# An antibody Fv against a Sporolactobacillus DUF771 protein

How does an antibody grip a surface that is both greasy and charged? The site on this target, a DUF771 domain-containing protein from Sporolactobacillus, spans helices and loops where aromatic rings and prolines lie among arginines, lysine and glutamate. A binder has to cover nonpolar surface without leaving charges or backbone groups buried and unpaired.

Target sequence: MEQDKTFWNFKDLEQHTGYKYLWLTRNILFRPEWRKKLDADNGGPVFYPRRPGQRWKFIAEPMEQFLKDNFKDLFREAG

Starting Fv: VH: EVKLLESGGGLVKPGGSLKLSCTASGITFSDDEMSWVRQIPEKRLEWVASISNNGNTKYPDSVAGRFTISRDNVRNILYLQMSSLRSEDTALYYCARNSAFAYWGQGTLVTVSS VL: DIVMTQAAFSNPVTLGTSASISCRSTKSDPKLSPSDELYWYLQKPGQSPQLLIYQLIIRASGVPNRFSSSGSGTDFTLRISRVEAEDVGVYYCAQDNGTYFTFGGGTKLEIK

The two are predicted to dock like this:
């Protein structure tokens, strides 16, 4: 059931995608249409920092699945 | 409404000691990281000490072994015990709450001079 | 080991125009993304510092959206659109690498 890394920090996301913090936040994580699906408050895999001192956290398996399922749409809209 | 108020600053000779206090009102003091940050007036800010809610402490090399941060979670008081004070320790000392320093007090002035 | 460098002064700005404040670090902590742990503070004249931005781009509560921050690697910028008189003060960047919390030297924003 659980993998050897159940949660990712932001560095893990950067390593798995090959993109950096500003690109990922601008093009994926803070786009309203993606945030609706990704935000843990809506049942998604991403714990967005809501207050100072909170860190980004990702549930690894569903986050990876989201990236795979939406790959073409996520990376086409970057232009 | 979080309010932080520092006290205990003053004039002290090199090699002397001084203990600073910071009182806090607010429910989350015991759940939060607390820190001391100092400033030469209207110049450089320098982090001085942090203490987690679990009591773990951190210090920069500039003060390690000379300064001790502690907290009283019952009374919501943060302390900084300063020893072996040097002229370069002269600064306005702020109490700050949260690991990102989201809340700051007004500061208490420490002057180390002969 | 991390040094955060800022120019001491920005160019004076006219009210209602945009300003940019630059910050440069000497290197990234390989354990933490530097962009995760970059902060901006404002110290208005006669006041304590106040948090503006954490996690490189996230505005603290009550900070208007005319403040924005960007950067990558070692170069970071705070942008202020439609500068108001209340924006006067010294802006500090800072980085937390897990071992040290390090402030830049501060950049004074002046109104023309």
């Amino acid at each position: 059931m659980e993998q050897d890394k159940t949660f990712w920090n932001f560095k893990d996301l950067e390593q798995h995608t090959g993109y950096k913090y500003l690109w990922l936040t601008r093009n994926i994580l803070f786009r309203p249409e993606w945030r609706k699906k990704l935000d843990a408050d809506n049942g998604g895999p991403v714990f967005y920092p809501r207050r100072p001192g909170q860190r980004w956290k990702f549930i690894a398996e569903p986050m990876e699945q989201f990236l795979k399922d939406n790959f073409k749409d996520l990376f086409r809209e970057a232009g | 409404e979080v309010k932080l108020l520092e006290s205990g600053g003053g004039l002290v000779k090199p090699g002397g000691s001084l203990k600073l206090s910071c009182t806090a009102s607010g429910i989350t003091f015991s759940d939060d990281e607390m820190s001391w940050v100092r400033q030469i007036p209207e110049k450089r800010l320098e982090w001085v000490a942090s203490i987690s809610n679990n009591g773990n402490t951190k210090y920069p090399d500039s003060v390690a072994g000379r300064f001790t941060i502690s907290r009283d979670n019952v009374r919501n008081i943060l302390y900084l015990q300063m020893s072996s004070l040097r002229s370069e320790d002269t600064a306005l000392y702020y109490c700050a709450r949260n690991s990102a320093f989201a809340y700051w007090g007004q500061g208490t002035l420490v002057t180390v001079s002969s | 080991d991390i040094v955060m460098t800022q120019a001491a002064f920005s160019n004076p700005v006219t009210l209602g125009t945009s300003a940019s404040i630059s910050c440069r670090s000497t290197k990234s902590d390989p354990k933490l993304s530097p962009s995760d742990e970059l902060y901006w503070y404002l110290q208005k004249p006669g006041q304590s510092p106040q948090l503006l931005i954490y996690q490189l781009i996230i505005r603290a509560s009550g900070v208007p959206n005319r403040f924005s921050s960007s950067g990558s690697g070692t170069d970071f910028t705070l942008r202020i659109s439609r500068v108001e008189a209340e924006d006067v003060g010294v802006y500090y960047c800072a980085q937390d690498n897990g071992t040290y919390f390090t402030f830049g030297g501060g950049t004074k924003l002046e109104i023309k």

Every structure here is a model, and every statement about binding is a prediction computed from the modeled interface, not a measurement. Residues are numbered sequentially along each chain, not by an antibody numbering scheme. Each candidate is made from the current lead and compared with it. The first lead is the starting design, which the modeling cannot place on the target with confidence.

## CDR-H3 and the light-chain framework

Heavy-chain Asn98Asp is predicted to impair binding. The change keeps the shape of this CDR-H3 side chain but turns a neutral amide into a negative charge. Neither version has a reliable pose, so no contact explains the loss, and the starting design remains the current lead.

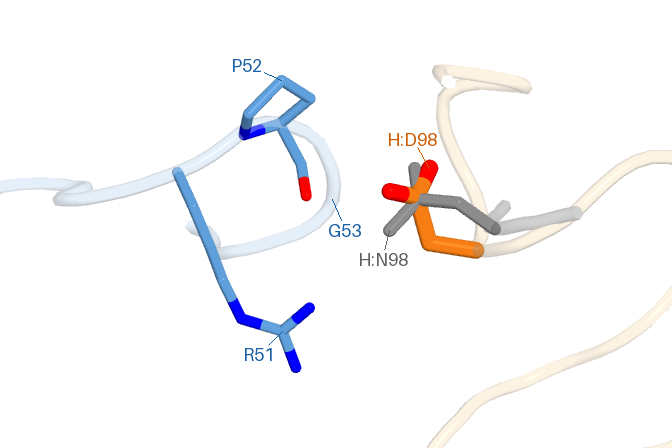
Heavy-chain Asn98Asp near the target's Arg51, Pro52 and Gly53, with the old side chain in gray, the new one in orange and target residues in blue. Dashes in these pictures mark polar contacts in a single prediction; the text follows the consensus of the predictions, so the two can differ.

The candidate with heavy-chain Asn98Phe + light-chain Tyr54Val is predicted to bind more weakly. CDR-H3 gains an aromatic ring while the framework just before CDR-L2 loses one. The placement stays uncertain, and the two effects cannot be separated.

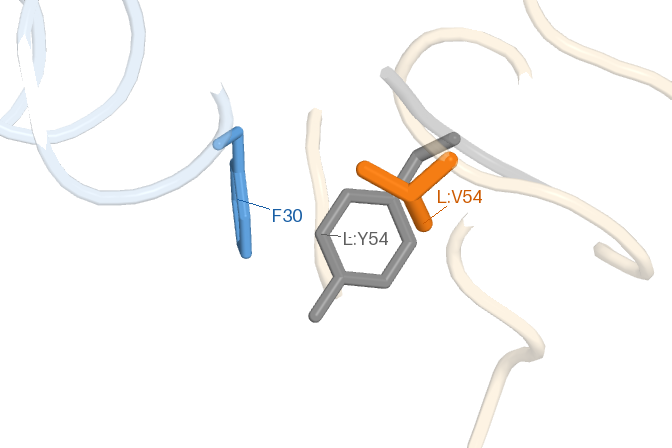
Light-chain Tyr54Val with the target's Phe30, the old binder laid onto the new pose.

## CDR-L1 and the light-chain framework

Light-chain Ser35Gly + Glu37Arg is predicted to impair binding. Together these changes allow CDR-L1 more backbone freedom and reverse one of its charges. With no trustworthy pose to inspect, the cause remains open.

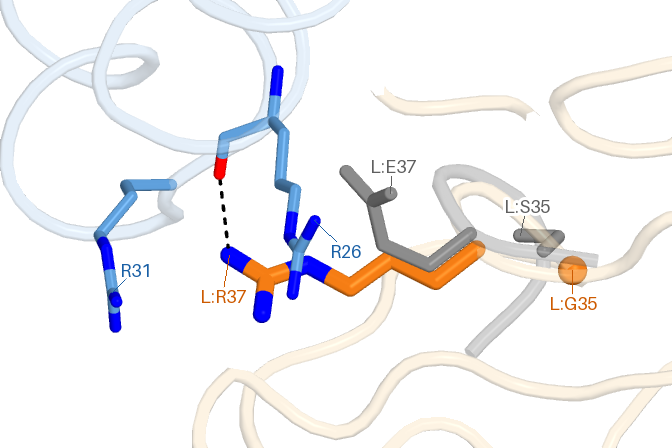
Light-chain Ser35Gly + Glu37Arg with the target's Arg26 and Arg31, the old binder laid onto the new pose.

With light-chain Tyr54Ile alone, the Fv is predicted to bind more weakly. Isoleucine is hydrophobic but lacks tyrosine's flat ring and hydroxyl. The pose is unresolved, though the single change suggests that nonpolar character is not enough here.

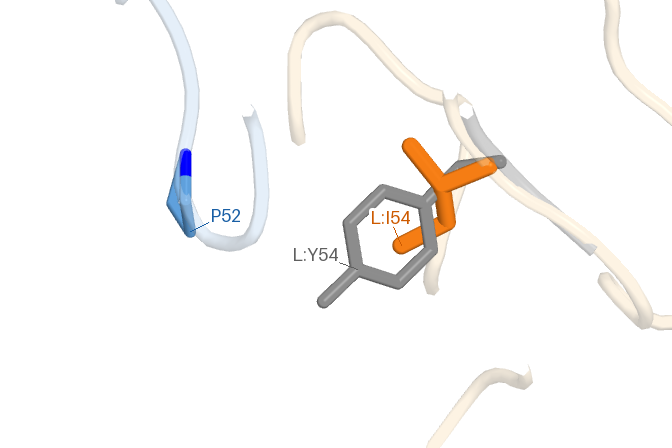
Light-chain Tyr54Ile with the target's Pro52, the old binder laid onto the new pose.

Light-chain Pro30Leu + Ser33Lys leaves predicted binding about the same. Removing a proline's constraint and adding a positive charge to CDR-L1 does not settle the Fv on the target, and neither change is kept.

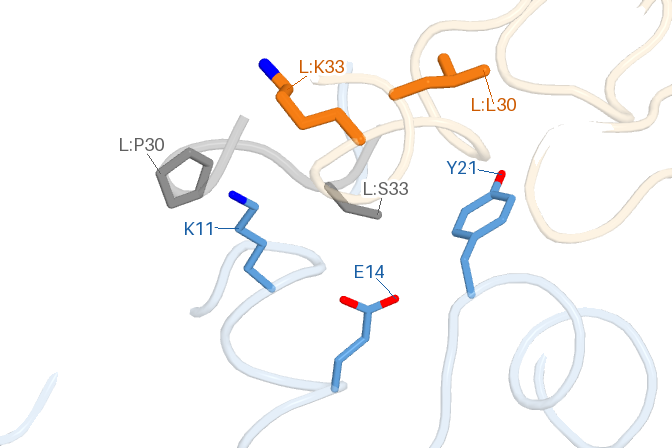
Light-chain Pro30Leu + Ser33Lys near the target's Lys11, Glu14 and Tyr21.

Light-chain Tyr54Thr is predicted to impair binding. Threonine offers a hydroxyl on a much shorter side chain, so a hydroxyl alone apparently cannot stand in for tyrosine either. There are no dependable contacts against which to check this inference.

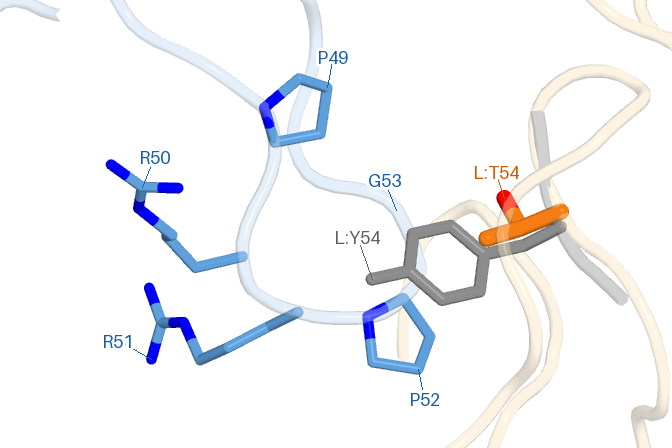
Light-chain Tyr54Thr beside the target loop from Pro49 to Gly53.

For light-chain Pro30Ser + Tyr54Ile, the prediction is weaker binding. The pose is still uncertain. The isoleucine is already unfavorable on its own, and loosening CDR-L1 with serine does not make up for it.

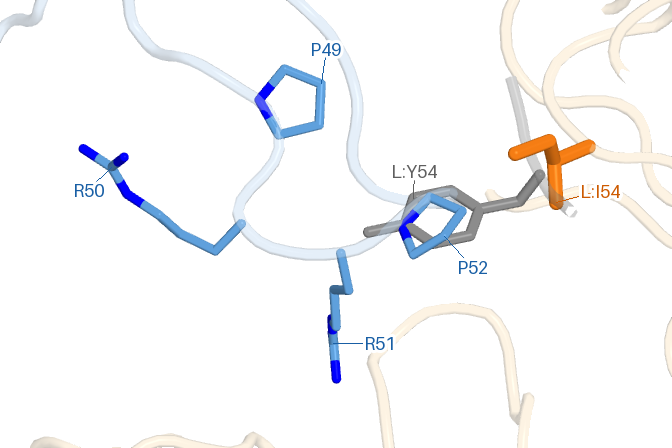
Light-chain Tyr54Ile near the target's Pro49, Arg50, Arg51 and Pro52.

## CDR-L2 and CDR-H3

Light-chain Ile58Lys is predicted to weaken binding. A branched hydrocarbon in CDR-L2 becomes a flexible, positively charged side chain. This may mean that the position prefers nonpolar surroundings, but neither model is reliable enough to show them.

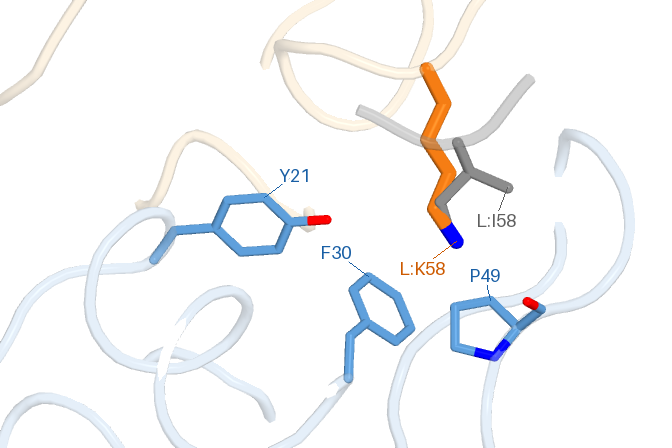
Light-chain Ile58Lys near the target's Tyr21, Phe30 and Pro49.

The pair heavy-chain Asn98Lys + light-chain Ile57Glu is predicted to impair binding. Each change puts a charge where there was none, and the Fv still has no well-defined placement. Either could be responsible. The starting design stays the current lead.

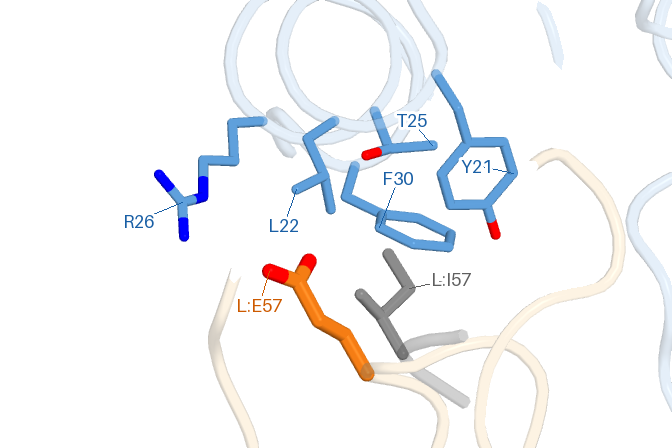
Light-chain Ile57Glu near the target's Tyr21, Leu22, Thr25, Arg26 and Phe30.

## CDR-L1

With light-chain Ser33Gln, predicted binding is essentially unchanged. The longer polar side chain brings no convincing pose, so serine stays.

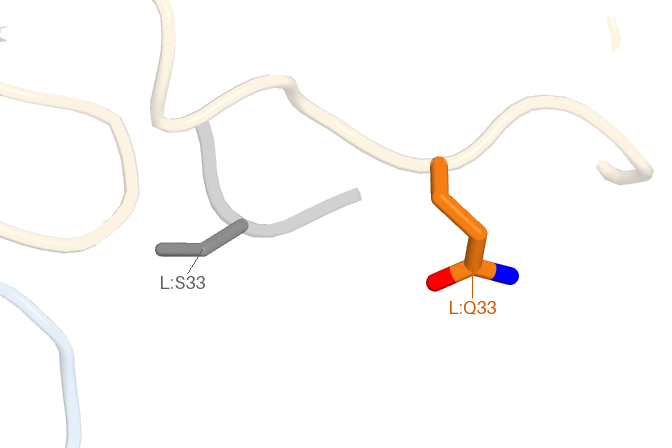
Light-chain Ser33Gln, the old binder laid onto the new pose, with no target residue close enough to be drawn.

Light-chain Pro34Asp + Asp36Glu is predicted to improve binding. The Fv now takes up a confident pose, in which light-chain Glu36 rests against the target's Tyr21 and Trp56, while light-chain Asp34 makes no consistent contact with the target.

Glutamate carries the same charge as aspartate but is one methylene longer, which may let it lie along those aromatic side chains. Replacing the proline could also free the loop to adopt a shape that fits. Because the changes arrive together, neither earns the credit alone. Both are carried forward in the new lead.

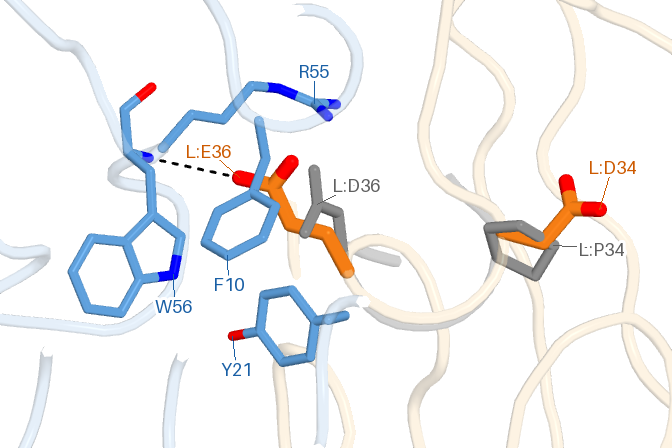
Light-chain Pro34Asp + Asp36Glu with the target's Phe10, Tyr21, Arg55 and Trp56.

## CDR-L2 and the adjoining framework

The candidate with light-chain Tyr54Glu + Leu56Val is predicted to bind far more weakly. In the current lead, light-chain Tyr54 lies against the target's Arg51 and Pro52, and light-chain Leu56 meets the target's Tyr21. With the changes, the confident pose disappears.

An aromatic ring offers a broad face to proline and arginine side chains, which glutamate cannot reproduce even though its charge complements arginine. That would also account for the earlier results with valine, isoleucine and threonine. The shorter side chain at light-chain position 56 may add to the loss.

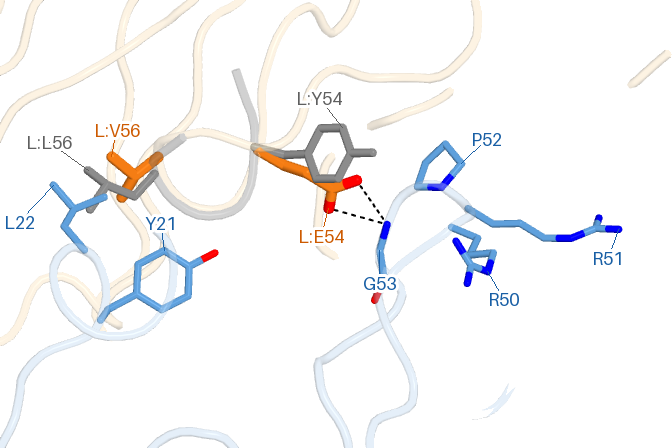
Light-chain Tyr54Glu + Leu56Val near the target's Tyr21, Leu22, Arg51 and Pro52.

Light-chain Tyr54Ile + Ile58Thr is predicted to impair binding severely. Besides removing the ring from the target's Arg51 and Pro52, it alters light-chain Ile58, which in the current lead sits on the target's Phe30 and Pro49. Threonine is smaller and more polar, so two areas of nonpolar packing probably suffer at once. The Fv can no longer be placed reliably, and the share due to each change is unknown.

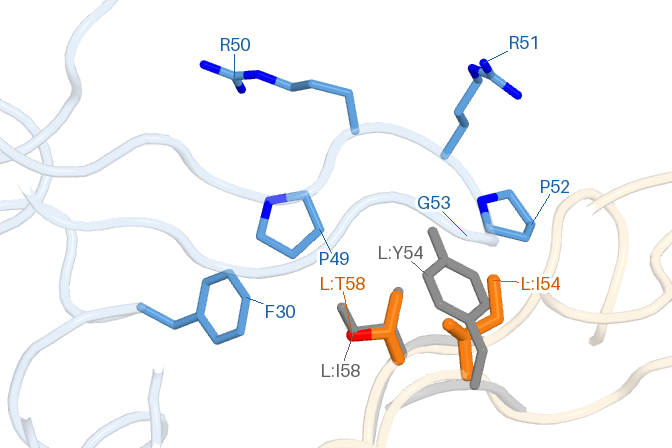
Light-chain Tyr54Ile + Ile58Thr with the target's Phe30 and its loop from Pro49 to Gly53, the variant laid onto the earlier design's pose.

With light-chain Ile58Phe, the Fv is predicted to bind more tightly. Phenylalanine keeps isoleucine's contacts with the target's Phe30 and Pro49 and also reaches the target's Trp56. The larger ring seems to fill this hydrophobic patch better, a reading consistent with the poorer predictions for candidates carrying lysine or threonine here.

There is a cost nearby: light-chain Gln55 loses its packing against the target's Pro49 and its hydrogen bond to the backbone of the target's Gln54. The balance is still favorable, and this candidate becomes the current lead.

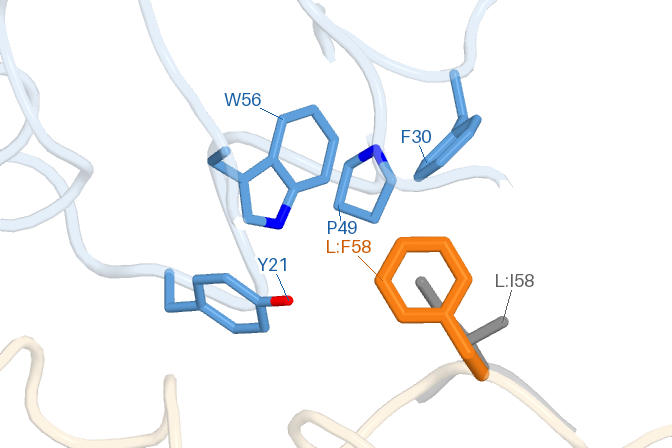
Light-chain Ile58Phe among the target's Tyr21, Phe30, Pro49 and Trp56.

## CDR-L1 and CDR-L3

Light-chain Ser35Gly + Asp96Asn is predicted to improve binding. Light-chain Ser35 packs against the target's Tyr21, whereas glycine only grazes it. In CDR-L3, Asp96 forms a salt bridge with the target's Arg55, while Asn96 hydrogen-bonds to that arginine through its own backbone. Light-chain Glu37 loses its salt bridge to the same arginine too.

In exchange, light-chain Glu36 gains a hydrogen bond from its backbone to the target's Arg55 and another to the backbone of the target's Trp56. Glycine may let CDR-L1 settle into this arrangement, and exposed salt bridges often contribute little once the cost of shedding water is paid. Neither change is tested alone, however, and the same glycine appears in the unfavorable pairing with light-chain Glu37Arg on the starting design. Both changes join the current lead.

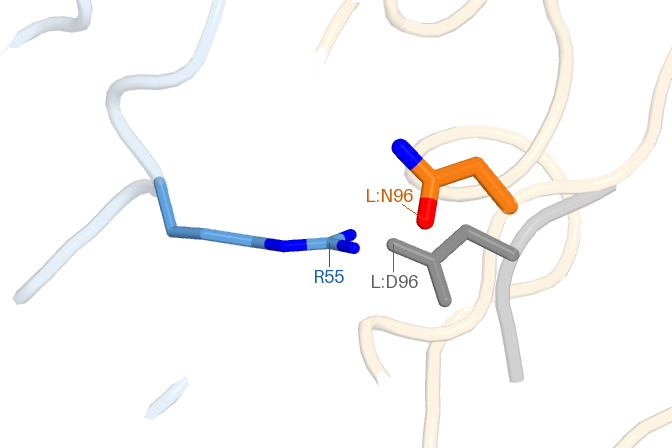
Light-chain Asp96Asn beside the target's Arg55.

For light-chain Ser33Gly + Thr99Tyr, the prediction is weaker binding. Light-chain Ser33 nestles against the target's Phe10 and Tyr21, but glycine gives up that packing and only brushes the target's Glu14. Light-chain position 99 has no lasting target contact as either threonine or tyrosine.

The interface shifts elsewhere as well. Light-chain Glu36 loses its hydrogen bonds to the target's Arg55 and Trp56 and comes close to the like-charged Glu14 of the target, and heavy-chain Asn98 stops packing on the target's Pro52. New contacts, a hydrogen bond from heavy-chain Ser99 to the target's Arg55 and packing of light-chain Asp34 on the target's Lys20, evidently do not compensate.

Since lysine and glutamine at light-chain position 33 appear in neutral candidates, albeit without reliable poses, having a side chain may matter more than its identity. An indirect effect of the new tyrosine cannot be excluded. The current lead stands.

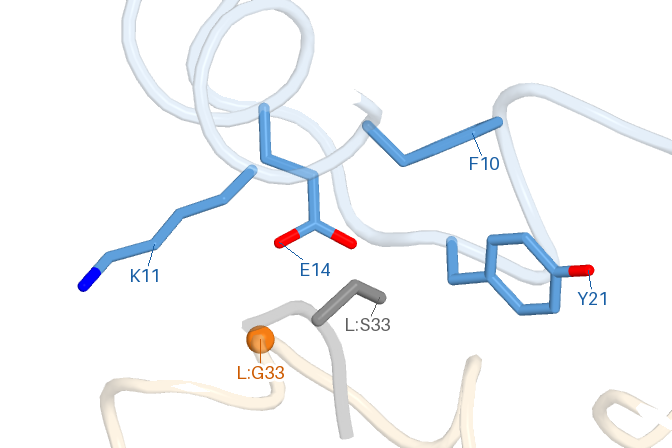
Light-chain Ser33Gly near the target's Phe10, Lys11, Glu14 and Tyr21.

## The whole interface

The best design carries light-chain Pro34Asp + Ser35Gly + Asp36Glu + Ile58Phe + Asp96Asn, with the heavy chain unchanged. It has a confident modeled interface and is predicted to bind far more tightly than the starting design.

Final Fv: VH: EVKLLESGGGLVKPGGSLKLSCTASGITFSDDEMSWVRQIPEKRLEWVASISNNGNTKYPDSVAGRFTISRDNVRNILYLQMSSLRSEDTALYYCARNSAFAYWGQGTLVTVSS VL: DIVMTQAAFSNPVTLGTSASISCRSTKSDPKLSDGEELYWYLQKPGQSPQLLIYQLIFRASGVPNRFSSSGSGTDFTLRISRVEAEDVGVYYCAQNNGTYFTFGGGTKLEIK

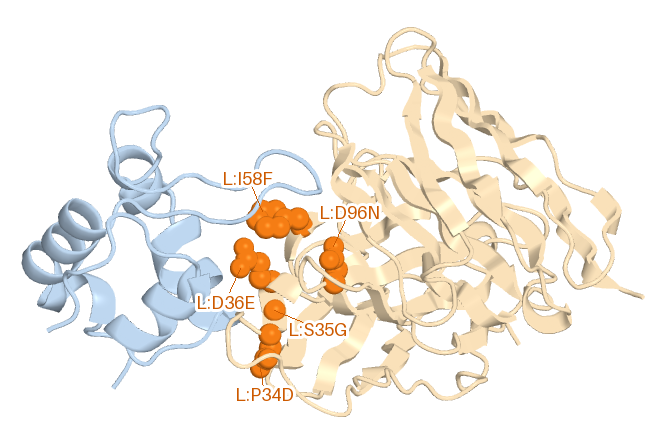
The final complex, with the target in pale blue, the binder in pale orange and the side chains that differ from the start as orange spheres.

On the target's nonpolar patch, the predictions favor a large hydrophobic side chain at light-chain position 58, where phenylalanine spans the target's Phe30, Pro49 and Trp56. Light-chain Leu56 and Ile57 cover the target's Tyr21, with Ile57 extending to its Thr25 and Phe30. Light-chain Gln55 adds hydrogen bonds to the target's Tyr21 and, once again in the final model, to the backbone of the target's Gln54.

At the target's Arg51 and Pro52, the predictions favor keeping tyrosine at light-chain position 54. Light-chain Leu51 and heavy-chain Ala100, Ala102 and Asn98 complete the packing around that proline, and the neutral asparagine also hydrogen-bonds to its backbone. Heavy-chain Asp32 forms a salt bridge with the target's Arg51, although heavy-chain Arg97 places a like charge nearby.

Around the target's Tyr21, Arg55 and Trp56, the favored arrangement has glutamate at light-chain position 36, packing and making hydrogen bonds that involve backbone groups. It comes with light-chain Asp34, Gly35 and Asn96, whose separate contributions are unresolved, and with light-chain Ser33 against the target's Phe10 and Tyr21.

The predictions argue against trading light-chain Tyr54 for a smaller nonaromatic residue, putting charged or polar side chains on the hydrophobic patch, and replacing heavy-chain Asn98 with aspartate. Less firmly, they disfavor removing the side chain at light-chain position 33. Although the site is rich in arginine, close packing and backbone hydrogen bonds appear to count for more than extra salt bridges.